This site asks a binder to cover exposed hydrophobic rings while also satisfying the charged groups beside them. The target, a biotin/lipoyl-binding protein from a Thermoanaerobaculia bacterium, presents a proline and a phenylalanine on a loop, next to strands bearing arginines and a tryptophan. All structures here are computed, and every statement about binding comes from a prediction rather than a measurement.

Target: MELIARLGERIEKVSIERDGDLYRVRVGERLHEVDARSLGPFVRSLRVDGESHELSVFRHGERGWSVGWAGRTGEVEILDPLEHLAEEAHGAGATRGKSLVRAYMPGRVVSVSVAEGDAVEAGAPLVVLEAMKMQNEIQSERAGTVVRVHVAPGQAVEGGDPLVELE

Starting nanobody, numbered sequentially rather than by an antibody scheme: QVQLVESGGGLVQAGGSLRLSCAASGFSLKYYDAYWYRQAPGKEREWVAAISDSGDETEYADSVKGRFTISRDNAKNTVYLQMNSLKPEDTAVYYCYVYLYSEYWGQGTQVTVSA

Predicted structure:
């Protein structure tokens, strides 16, 4: 099975084959052995080349995945190669300039590091979310200006709920 | 070969109930978490409910908590969504979702709640 993974501006070709209880995953030119197990509807345990990782994962929108790992979060889009080709034909850069940062899973807002009107850089902390006894700092993927803050400290949120809107 | 088929949708008055079913074929559902999503006209597809492979853990979107119940019958290879106290805002196409090494979506079943 072949997929395209988008992580910000980074694009990776991913191939996945099942081999018994394991997955053989090729990312670009690198091959990995992956043992994946569910620890609940939003939590996965991955063993990648013998190294264990615990991830929070949330599927949202048409092709979006929010991933929490090692106290950080990231957005990944997963496309089939045909969808990717079609988007290249339509000029993929036309929608840049706005972003909506969402909760990666149900949880509680611990803190909010920004206010409306703030200028932020890529990597700037926005919100700390506590879910499943884990706290993850949600950071800006890019430089921009905070247009709206949808949440406050102590607020419960659902997976996919808007947190911070940038421009 | 791998297929999810939703059923049980329809037209219902506000305050009413429906039970959706998602029958899996071509694989054994008992090894996988299962999810319900919905998509209202002009909106993005949104998560509604989730159930663990064993059935021991369930989660719900705040908008449906206390009104909807997800369940599973692994012997029948089927996941259910019991929807009570329905509101016009629940009007959407409801999708059953699982993922193996690739994603599988059902074709969806329409739920329409009239005022």
């Amino acid at each position: 099975m072949e997929l395209i993974a988008r992580l910000g501006e980074r694009i990776e070709k991913v191939s996945i084959e099942r081999d018994g209880d394991l997955y053989r995953v090729r990312v670009g030119e690198r091959l990995h052995e992956v043992d994946a197990r569910s620890l609940g509807p939003f939590v996965r345990s991955l063993r990648v080349d013998g190294e264990s990782h615990e991830l929070s994962v949330f599927r949202h929108g048409e092709r979006g995945w929010s991933v929490g790992w090692a106290g950080r979060t990231g957005e990944v889009e997963i496309l089939d190669p045909l969808e990717h080709l079609a988007e290249e034909a339509h000029g993929a850069g036309a929608t840049r300039g706005k972003s909506l940062v969402r909760a990666y899973m149900p949880g509680r807002v611990v803190s909010v590091s920004v206010a409306e009107g703030d200028a932020v850089e890529a990597g700037a902390p926005l919100v700390v979310l506590e879910a499943m006894k884990m706290q993850n700092e949600i950071q800006s993927e890019r430089a921009g200006t905070v247009v709206r803050v949808h949440v406050a400290p102590g607020q419960a949120v659902e997976g996919g709920d808007p947190l911070v809107e940038l421009e | 070969q791998v297929q999810l088929v939703e059923s049980g949708g329809g037209l219902v008055q506000a305050g009413g109930s429906l039970r959706l079913s998602c029958a899996a074929s071509g694989f054994s559902l008992k090894y996988y978490d299962a999810y319900w999503y919905r998509q209202a006209p002009g909106k993005e597809r949104e998560w509604v409910a989730a159930i663990s492979d064993s059935g021991d853990e369930t989660e719900y979107a705040d908008s449906v908590k206390g009104r909807f119940t997800i369940s599973r019958d692994n012997a029948k290879n089927t996941v259910y969504l019991q929807m009570n106290s329905l509101k016009p805002e629940d009007t959407a196409v409801y999708y059953c979702y699982v993922y193996l090494y690739s994603e599988y979506w059902g074709q969806g079943t329409q739920v329409t709640v009239s005022a």

At the start, the binder's CDR1, CDR2 and framework Trp47 gather around target Pro41 and Phe42. Binder Asp33 and Glu103 form salt bridges with target Arg44 and Arg59, respectively. Each swap is made in the binder, on the template, meaning the best design so far.

## Design 1: two CDR3 tyrosines

Tyr97→Arg and Tyr99→Thr replace one ring lying against target Arg59 and another that rests on target Trp65 and hydrogen-bonds to Arg44. Predicted affinity falls sharply, and the nanobody has no reliable placement. Losing both rings while adding positive charge beside arginines is a plausible cause.

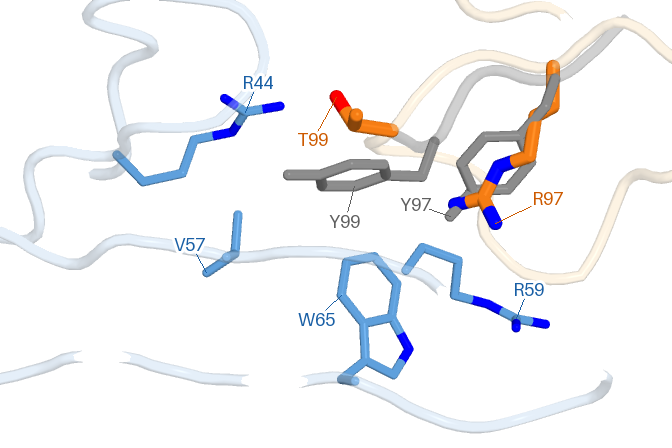
Tyr97→Arg and Tyr99→Thr are overlaid on the template's pose near target Arg44, Arg59 and Trp65, with old side chains gray, new ones orange and target residues blue. Here and below, any dashes link polar atoms that lie close in one sampled model; the discussion ignores those that don't recur across predictions.

## Design 2: the end of CDR3

Ser102→Gln changes a residue that grazes target Met1, and Glu103→Trp replaces the acid paired with target Arg59. The design is predicted to bind far worse. Its contacts cannot be assigned with confidence, but tryptophan cannot form the salt bridge, which may explain the loss.

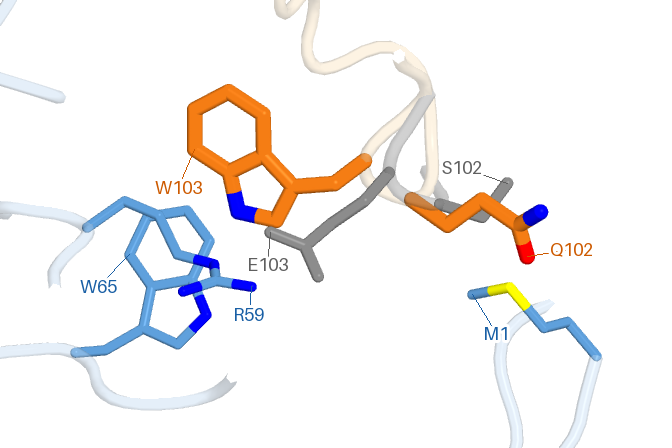
Ser102→Gln and Glu103→Trp are overlaid on the template's pose near target Met1, Arg59 and Trp65.

## Design 3: two smaller side chains

Asp33→Ser replaces the partner of target Ser38 and Arg44, while Ile51→Val trims a residue that only brushes target Pro41. Predicted affinity drops steeply, leaving the binding geometry uncertain. The missing charge opposite Arg44 is the likelier culprit, though the swaps are not separated.

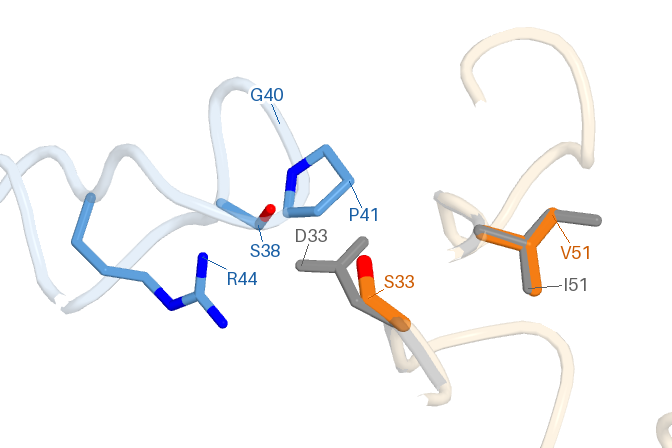
Asp33→Ser and Ile51→Val are set on the template's pose beside target Ser38, Pro41 and Arg44.

## Design 4: position 51 alone

Ile51→Tyr puts a ring where isoleucine scarcely reaches target Pro41. This single swap is predicted to make binding far worse, and no convincing complex emerges. The contacts do not explain it; perhaps isoleucine supports the shape of CDR2.

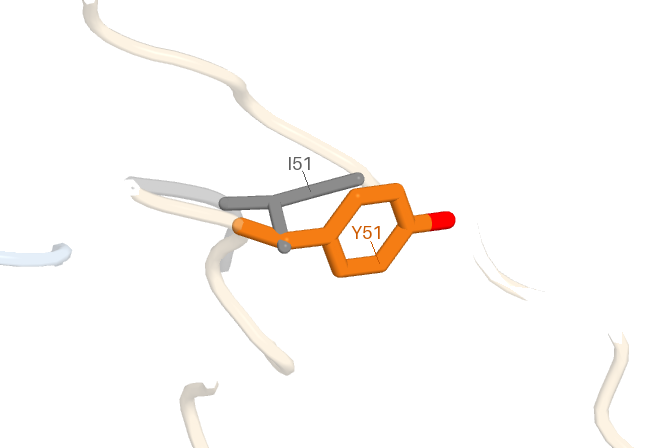
Ile51→Tyr is shown with no target residue close enough to draw.

## Design 5: hydrophobic groups around the loop

Asp33→Leu, Ala50→Leu and Glu59→Phe alter residues that together cover target Pro41 and Phe42, with Asp33 also bridging to target Arg44. There is a large fall in predicted affinity, with no dependable pose. Although the loop is hydrophobic, these swaps may crowd it, and they remove the salt bridge.

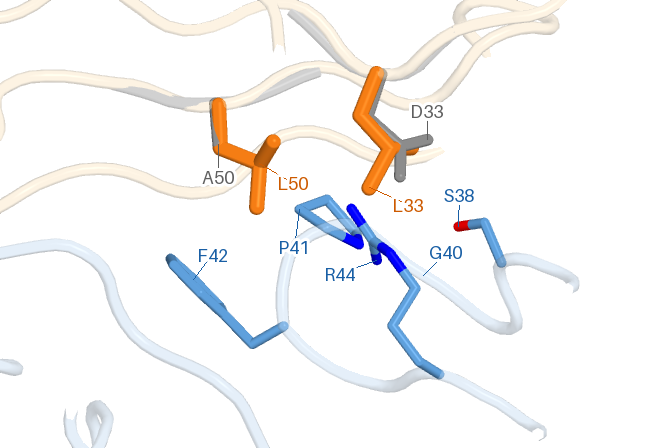
Asp33→Leu and Ala50→Leu are overlaid on the template's pose near target Pro41, Phe42 and Arg44.

## Design 6: two glutamates and a serine

Glu57→Val and Ser102→Thr change residues at the fringe of target Pro41 and Met1, respectively, while Glu103→Gln neutralizes the partner of target Arg59. The design is predicted to bind much worse and cannot be placed reliably. Glutamine keeps roughly the shape of glutamate, so charge may matter here, although the other swaps could contribute.

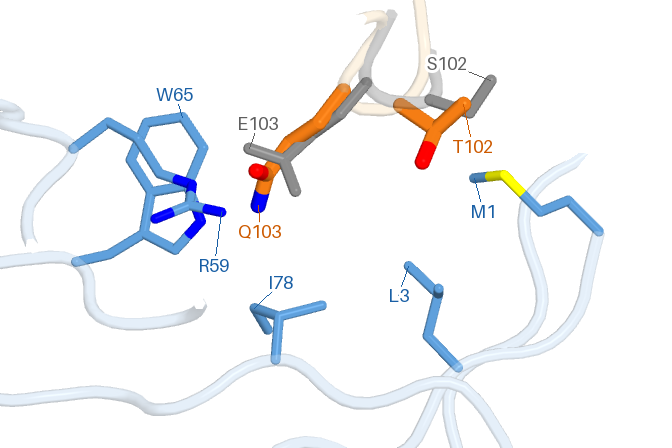
Ser102→Thr and Glu103→Gln are set on the template's pose near target Met1, Arg59 and Trp65.

## Design 7: positions 35 and 100

Tyr35→Leu replaces a ring that hydrogen-bonds to target Arg44 and the Pro41 backbone; Leu100→Arg changes a residue with no lasting target contact. Predicted affinity falls a long way, and the interface is unresolved. Leucine's lack of a hydroxyl and the added positive charge are both suspects.

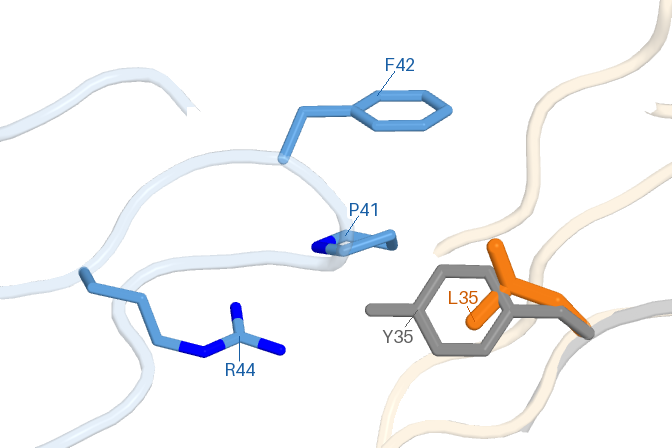
Tyr35→Leu is overlaid on the template's pose beside target Pro41, Phe42 and Arg44.

## Design 8: three CDR3 swaps

Tyr97→Ser and Tyr99→Arg replace the rings against target Arg59, Arg44 and Trp65, and Ser102→Ala removes a hydroxyl near target Met1. This design is predicted to bind worse. No trustworthy pose results, but the loss fits design 1 in suggesting that the tyrosine pair provides useful packing.

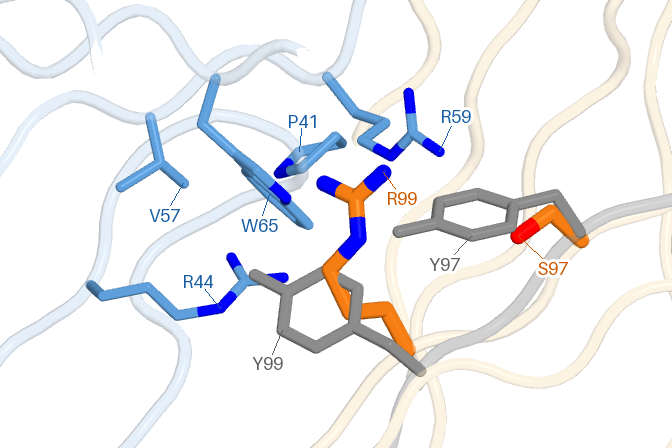
Tyr97→Ser and Tyr99→Arg are laid onto the template's pose near target Arg44, Arg59 and Trp65.

## Design 9: position 102 alone

Ser102→Ala now comes by itself, at the serine that skims target Met1. Predicted affinity rises, and this becomes the template. Alanine settles against Met1, probably because a methyl group suits that nonpolar side chain. The loss in design 8 therefore points to its tyrosine swaps.

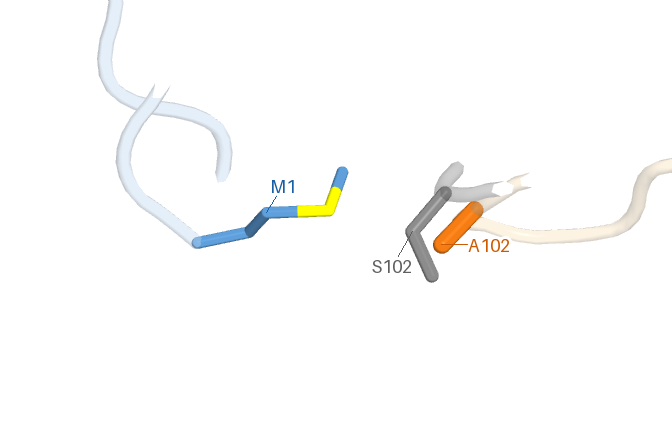
Ser102→Ala is shown beside target Met1.

## Design 10: leucine and proline

Ser52→Leu and Ala102→Pro change residues resting on target Pro41 and Met1, respectively. Predicted affinity falls. Leu52 reaches target Gly40 as well as Pro41, and Pro102 keeps the Met1 contact. However, binder Asp33 and Glu59 lose their packing against the target loop, and Tyr99 trades its hydrogen bond to target Arg44 for one to the Arg59 backbone. Leucine's bulk may shift the interface, though proline could share responsibility.

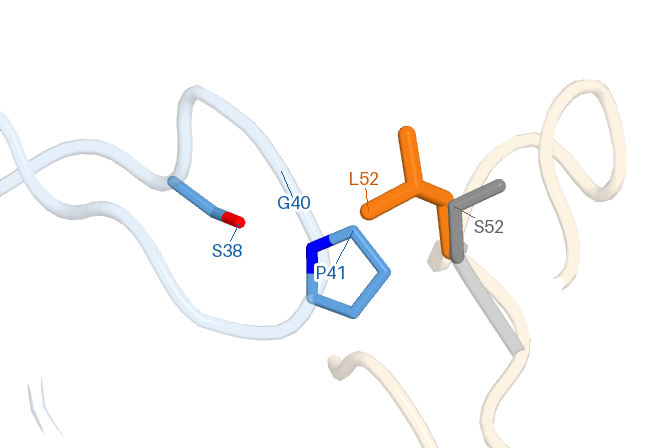
Ser52→Leu is shown with target Ser38, Gly40 and Pro41.

## Design 11: position 57 alone

Glu57→Tyr replaces an acid in glancing contact with target Leu39, Gly40 and Pro41. Predicted affinity is essentially unchanged, so the swap is not kept. The ring lies against target Pro41 and Met132, but binder Glu59 loses its own contact with Met132, so gain and loss may cancel.

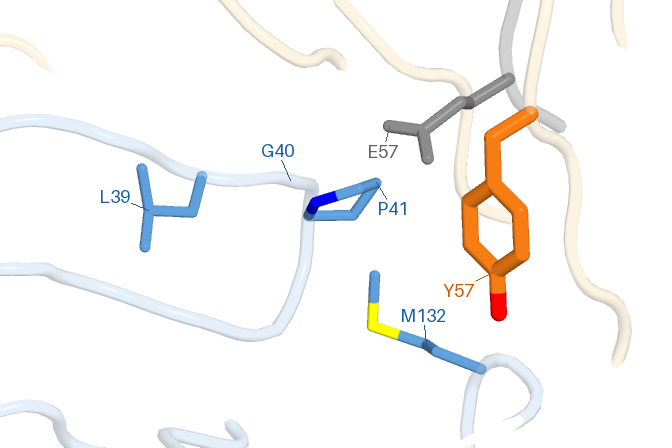
Glu57→Tyr is shown with target Leu39, Gly40, Pro41 and Met132.

## Design 12: positions 35, 102 and 103

Tyr35→His alters the hydrogen-bond partner of target Pro41 and Arg44, Ala102→Lys the contact with target Met1, and Glu103→Val the bridge to target Arg59. Binding is predicted to be far worse, with no well-defined complex. Disturbing the partners of both arginines at once is a likely reason.

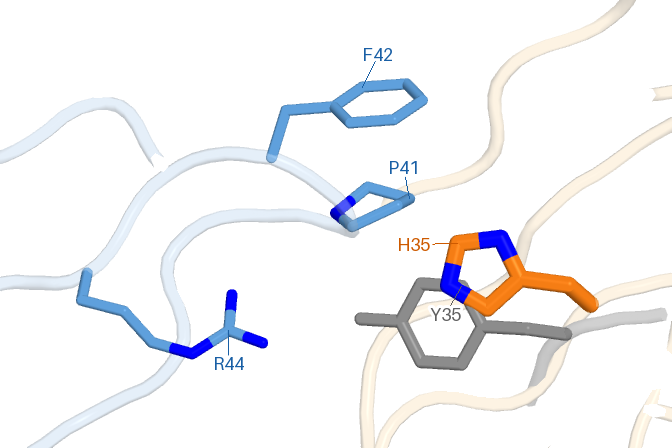
Tyr35→His is shown near target Pro41, Phe42 and Arg44.

## Design 13: three tyrosines

Tyr35→Asp, Tyr97→Leu and Tyr99→Asn replace the rings spanning target Pro41, Arg44, Arg59 and Trp65. Predicted affinity falls heavily, and the new contacts are uncertain. Aspartate could in principle pair with Arg44, but these smaller side chains probably cannot match tyrosine's reach and flat surface.

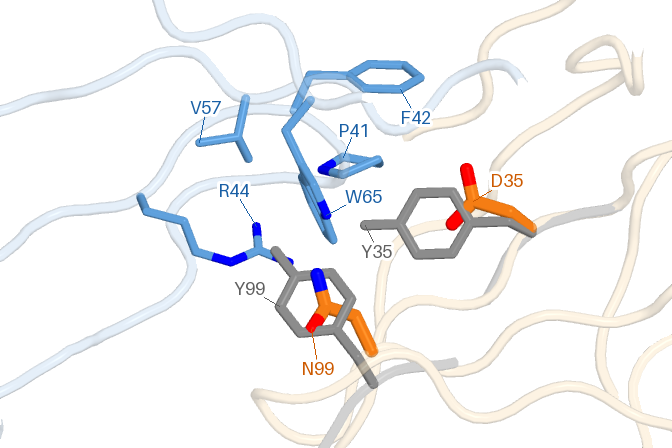
Tyr35→Asp and Tyr99→Asn are overlaid on the template's pose near target Pro41, Arg44 and Trp65.

## Design 14: a swap in each CDR

Tyr35→Pro and Tyr97→Met replace rings on target Pro41 and Arg59, while Glu57→Tyr adds one at the edge of the target loop. The design is predicted to bind much worse and finds no secure pose. Since Tyr57 alone is neutral, suspicion falls on the other two; proline may also distort the binder's strand.

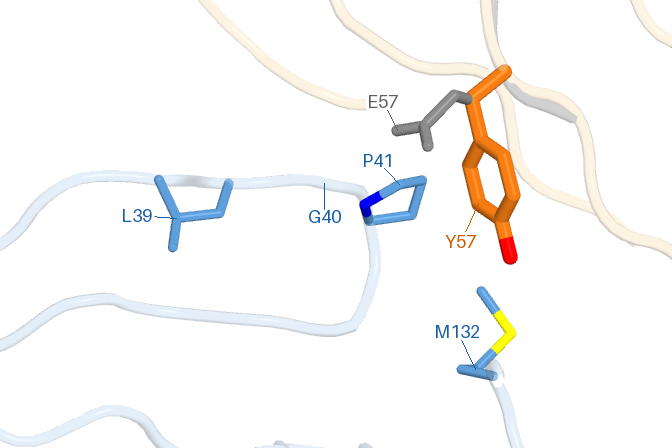
Glu57→Tyr is laid onto the template's pose near target Pro41 and Met132.

## Design 15: tyrosine and proline

Glu57→Tyr, at the margin of target Pro41, is paired with Ala102→Pro, where alanine touches target Met1. The pair is predicted to bind better, and both swaps enter the template. Tyr57 rests on Pro41, while Pro102 has no persistent target contact. Binder Tyr101 gains packing and a backbone hydrogen bond at target Ile16, and Tyr99 reaches target Val57 but loses its hydrogen bond to Arg44. Comparison with design 11 suggests that proline helps in this setting, perhaps by reshaping CDR3.

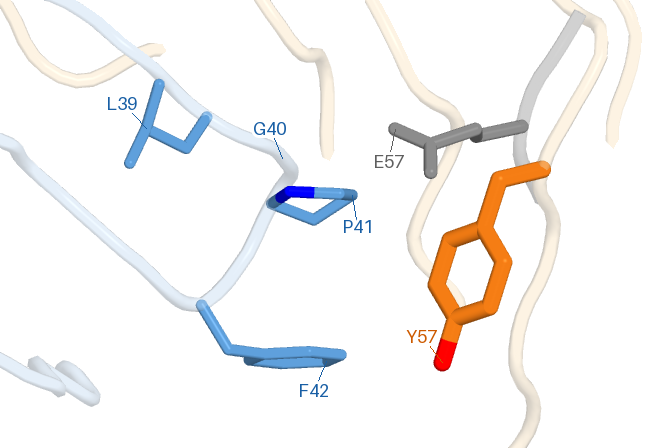
Glu57→Tyr is shown with target Leu39, Gly40, Pro41 and Phe42.

## Design 16: tyrosines 35, 99 and 101

Tyr35→Asp changes the partner of target Pro41 and Arg44, Tyr99→Phe the ring on target Arg44, Val57 and Trp65, and Tyr101→Met the contact with target Ile16. Predicted affinity drops sharply, without a credible pose. Phenylalanine preserves a ring, so the hydrogen bonds lost at binder positions 35 and 101 may matter more.

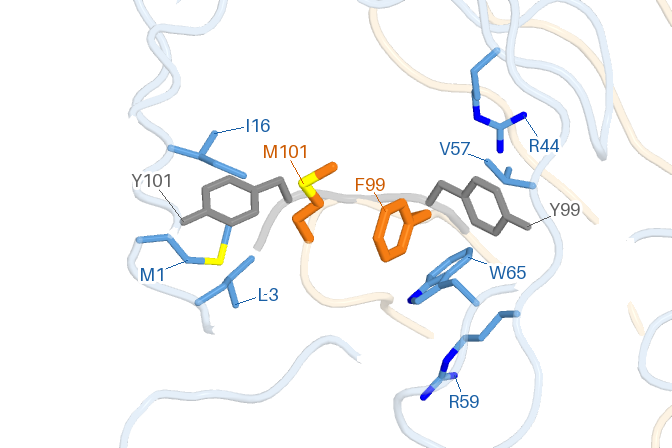
Tyr99→Phe and Tyr101→Met are shown among target Ile16, Arg44, Val57 and Trp65.

## Design 17: three charged residues

Ser52→Asp changes a contact with target Pro41, while Leu100→Asp and Pro102→Arg replace residues with no steady hold on the target. Predicted affinity rises, and all three are carried forward. Asp52 stays on Pro41, Asp100 just reaches target Arg18 and Tyr23, and Arg102 lies against target Met1. Binder Tyr99 regains its hydrogen bond to target Arg44 and Glu103 its packing on target Arg59, though Tyr101 loses its hydrogen bond to target Ile16. Extra acids may suit this arginine-rich surface, but no new salt bridge appears and no swap can be credited alone.

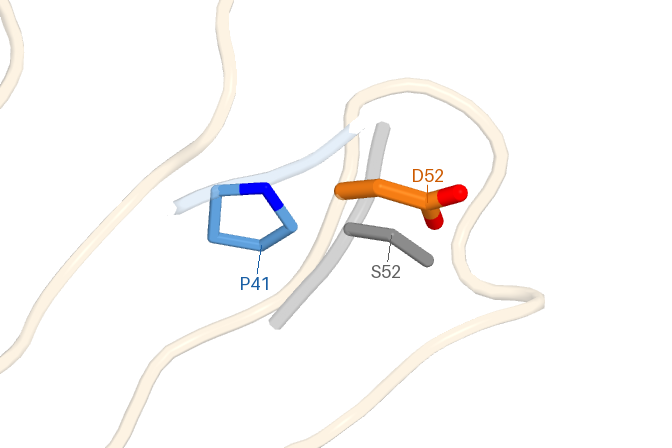
Ser52→Asp is shown beside target Pro41.

## Design 18: positions 35 and 50

Tyr35→Leu replaces the ring hydrogen-bonded to the backbone of target Pro41, and Ala50→Pro changes the small residue against target Pro41 and Phe42. The design is predicted to bind far worse, and its placement is unreliable. The missing hydroxyl, backbone strain from proline, or both could disrupt the fit around the loop.

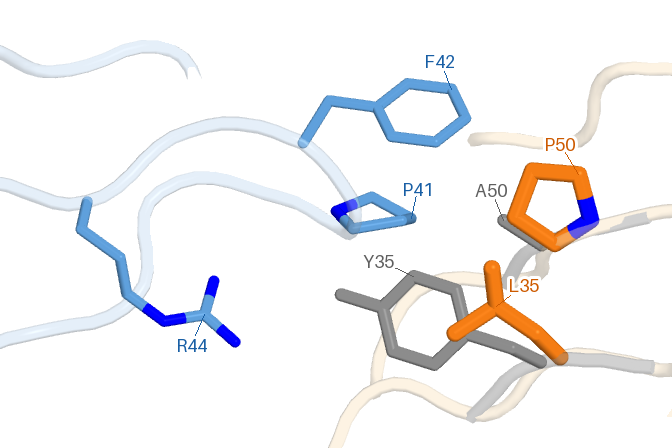
Tyr35→Leu and Ala50→Pro are shown near target Pro41, Phe42 and Arg44.

## What the target asks of a binder

Design 17 is the best overall, with a confidently modelled interface and much higher predicted affinity than the start. Its net changes are Ser52→Asp, Glu57→Tyr, Leu100→Asp and Ser102→Arg.

Final nanobody: QVQLVESGGGLVQAGGSLRLSCAASGFSLKYYDAYWYRQAPGKEREWVAAIDDSGDYTEYADSVKGRFTISRDNAKNTVYLQMNSLKPEDTAVYYCYVYDYREYWGQGTQVTVSA

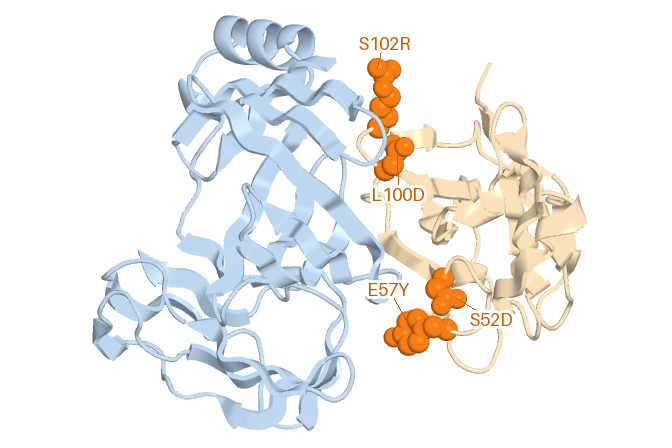
The final complex shows the target in pale blue and the binder in pale orange, with side chains that differ from the start as orange spheres.

The predictions favor acids at binder positions 33 and 103, opposite target Arg44 and Arg59, and tyrosines at 35, 97 and 99 to pack against the target's Pro41, arginines and Trp65. Binder Trp47 and a small Ala50 cover target Phe42, Tyr37 hydrogen-bonds to the target's Arg59 backbone, and Tyr101 reaches target Met1, Ile16 and Tyr23. These preferences rest on modelled contacts and grouped swaps; the framework contacts are never varied.

Predicted gains come from the rim: alanine at binder position 102, then Tyr57 with Pro102, then Asp52 and Asp100 with Arg102. The predictions argue against neutralizing the bridging acids, stripping out the central tyrosines or placing tyrosine at 51, and, less certainly, against bulky hydrophobic side chains at 50 and 52.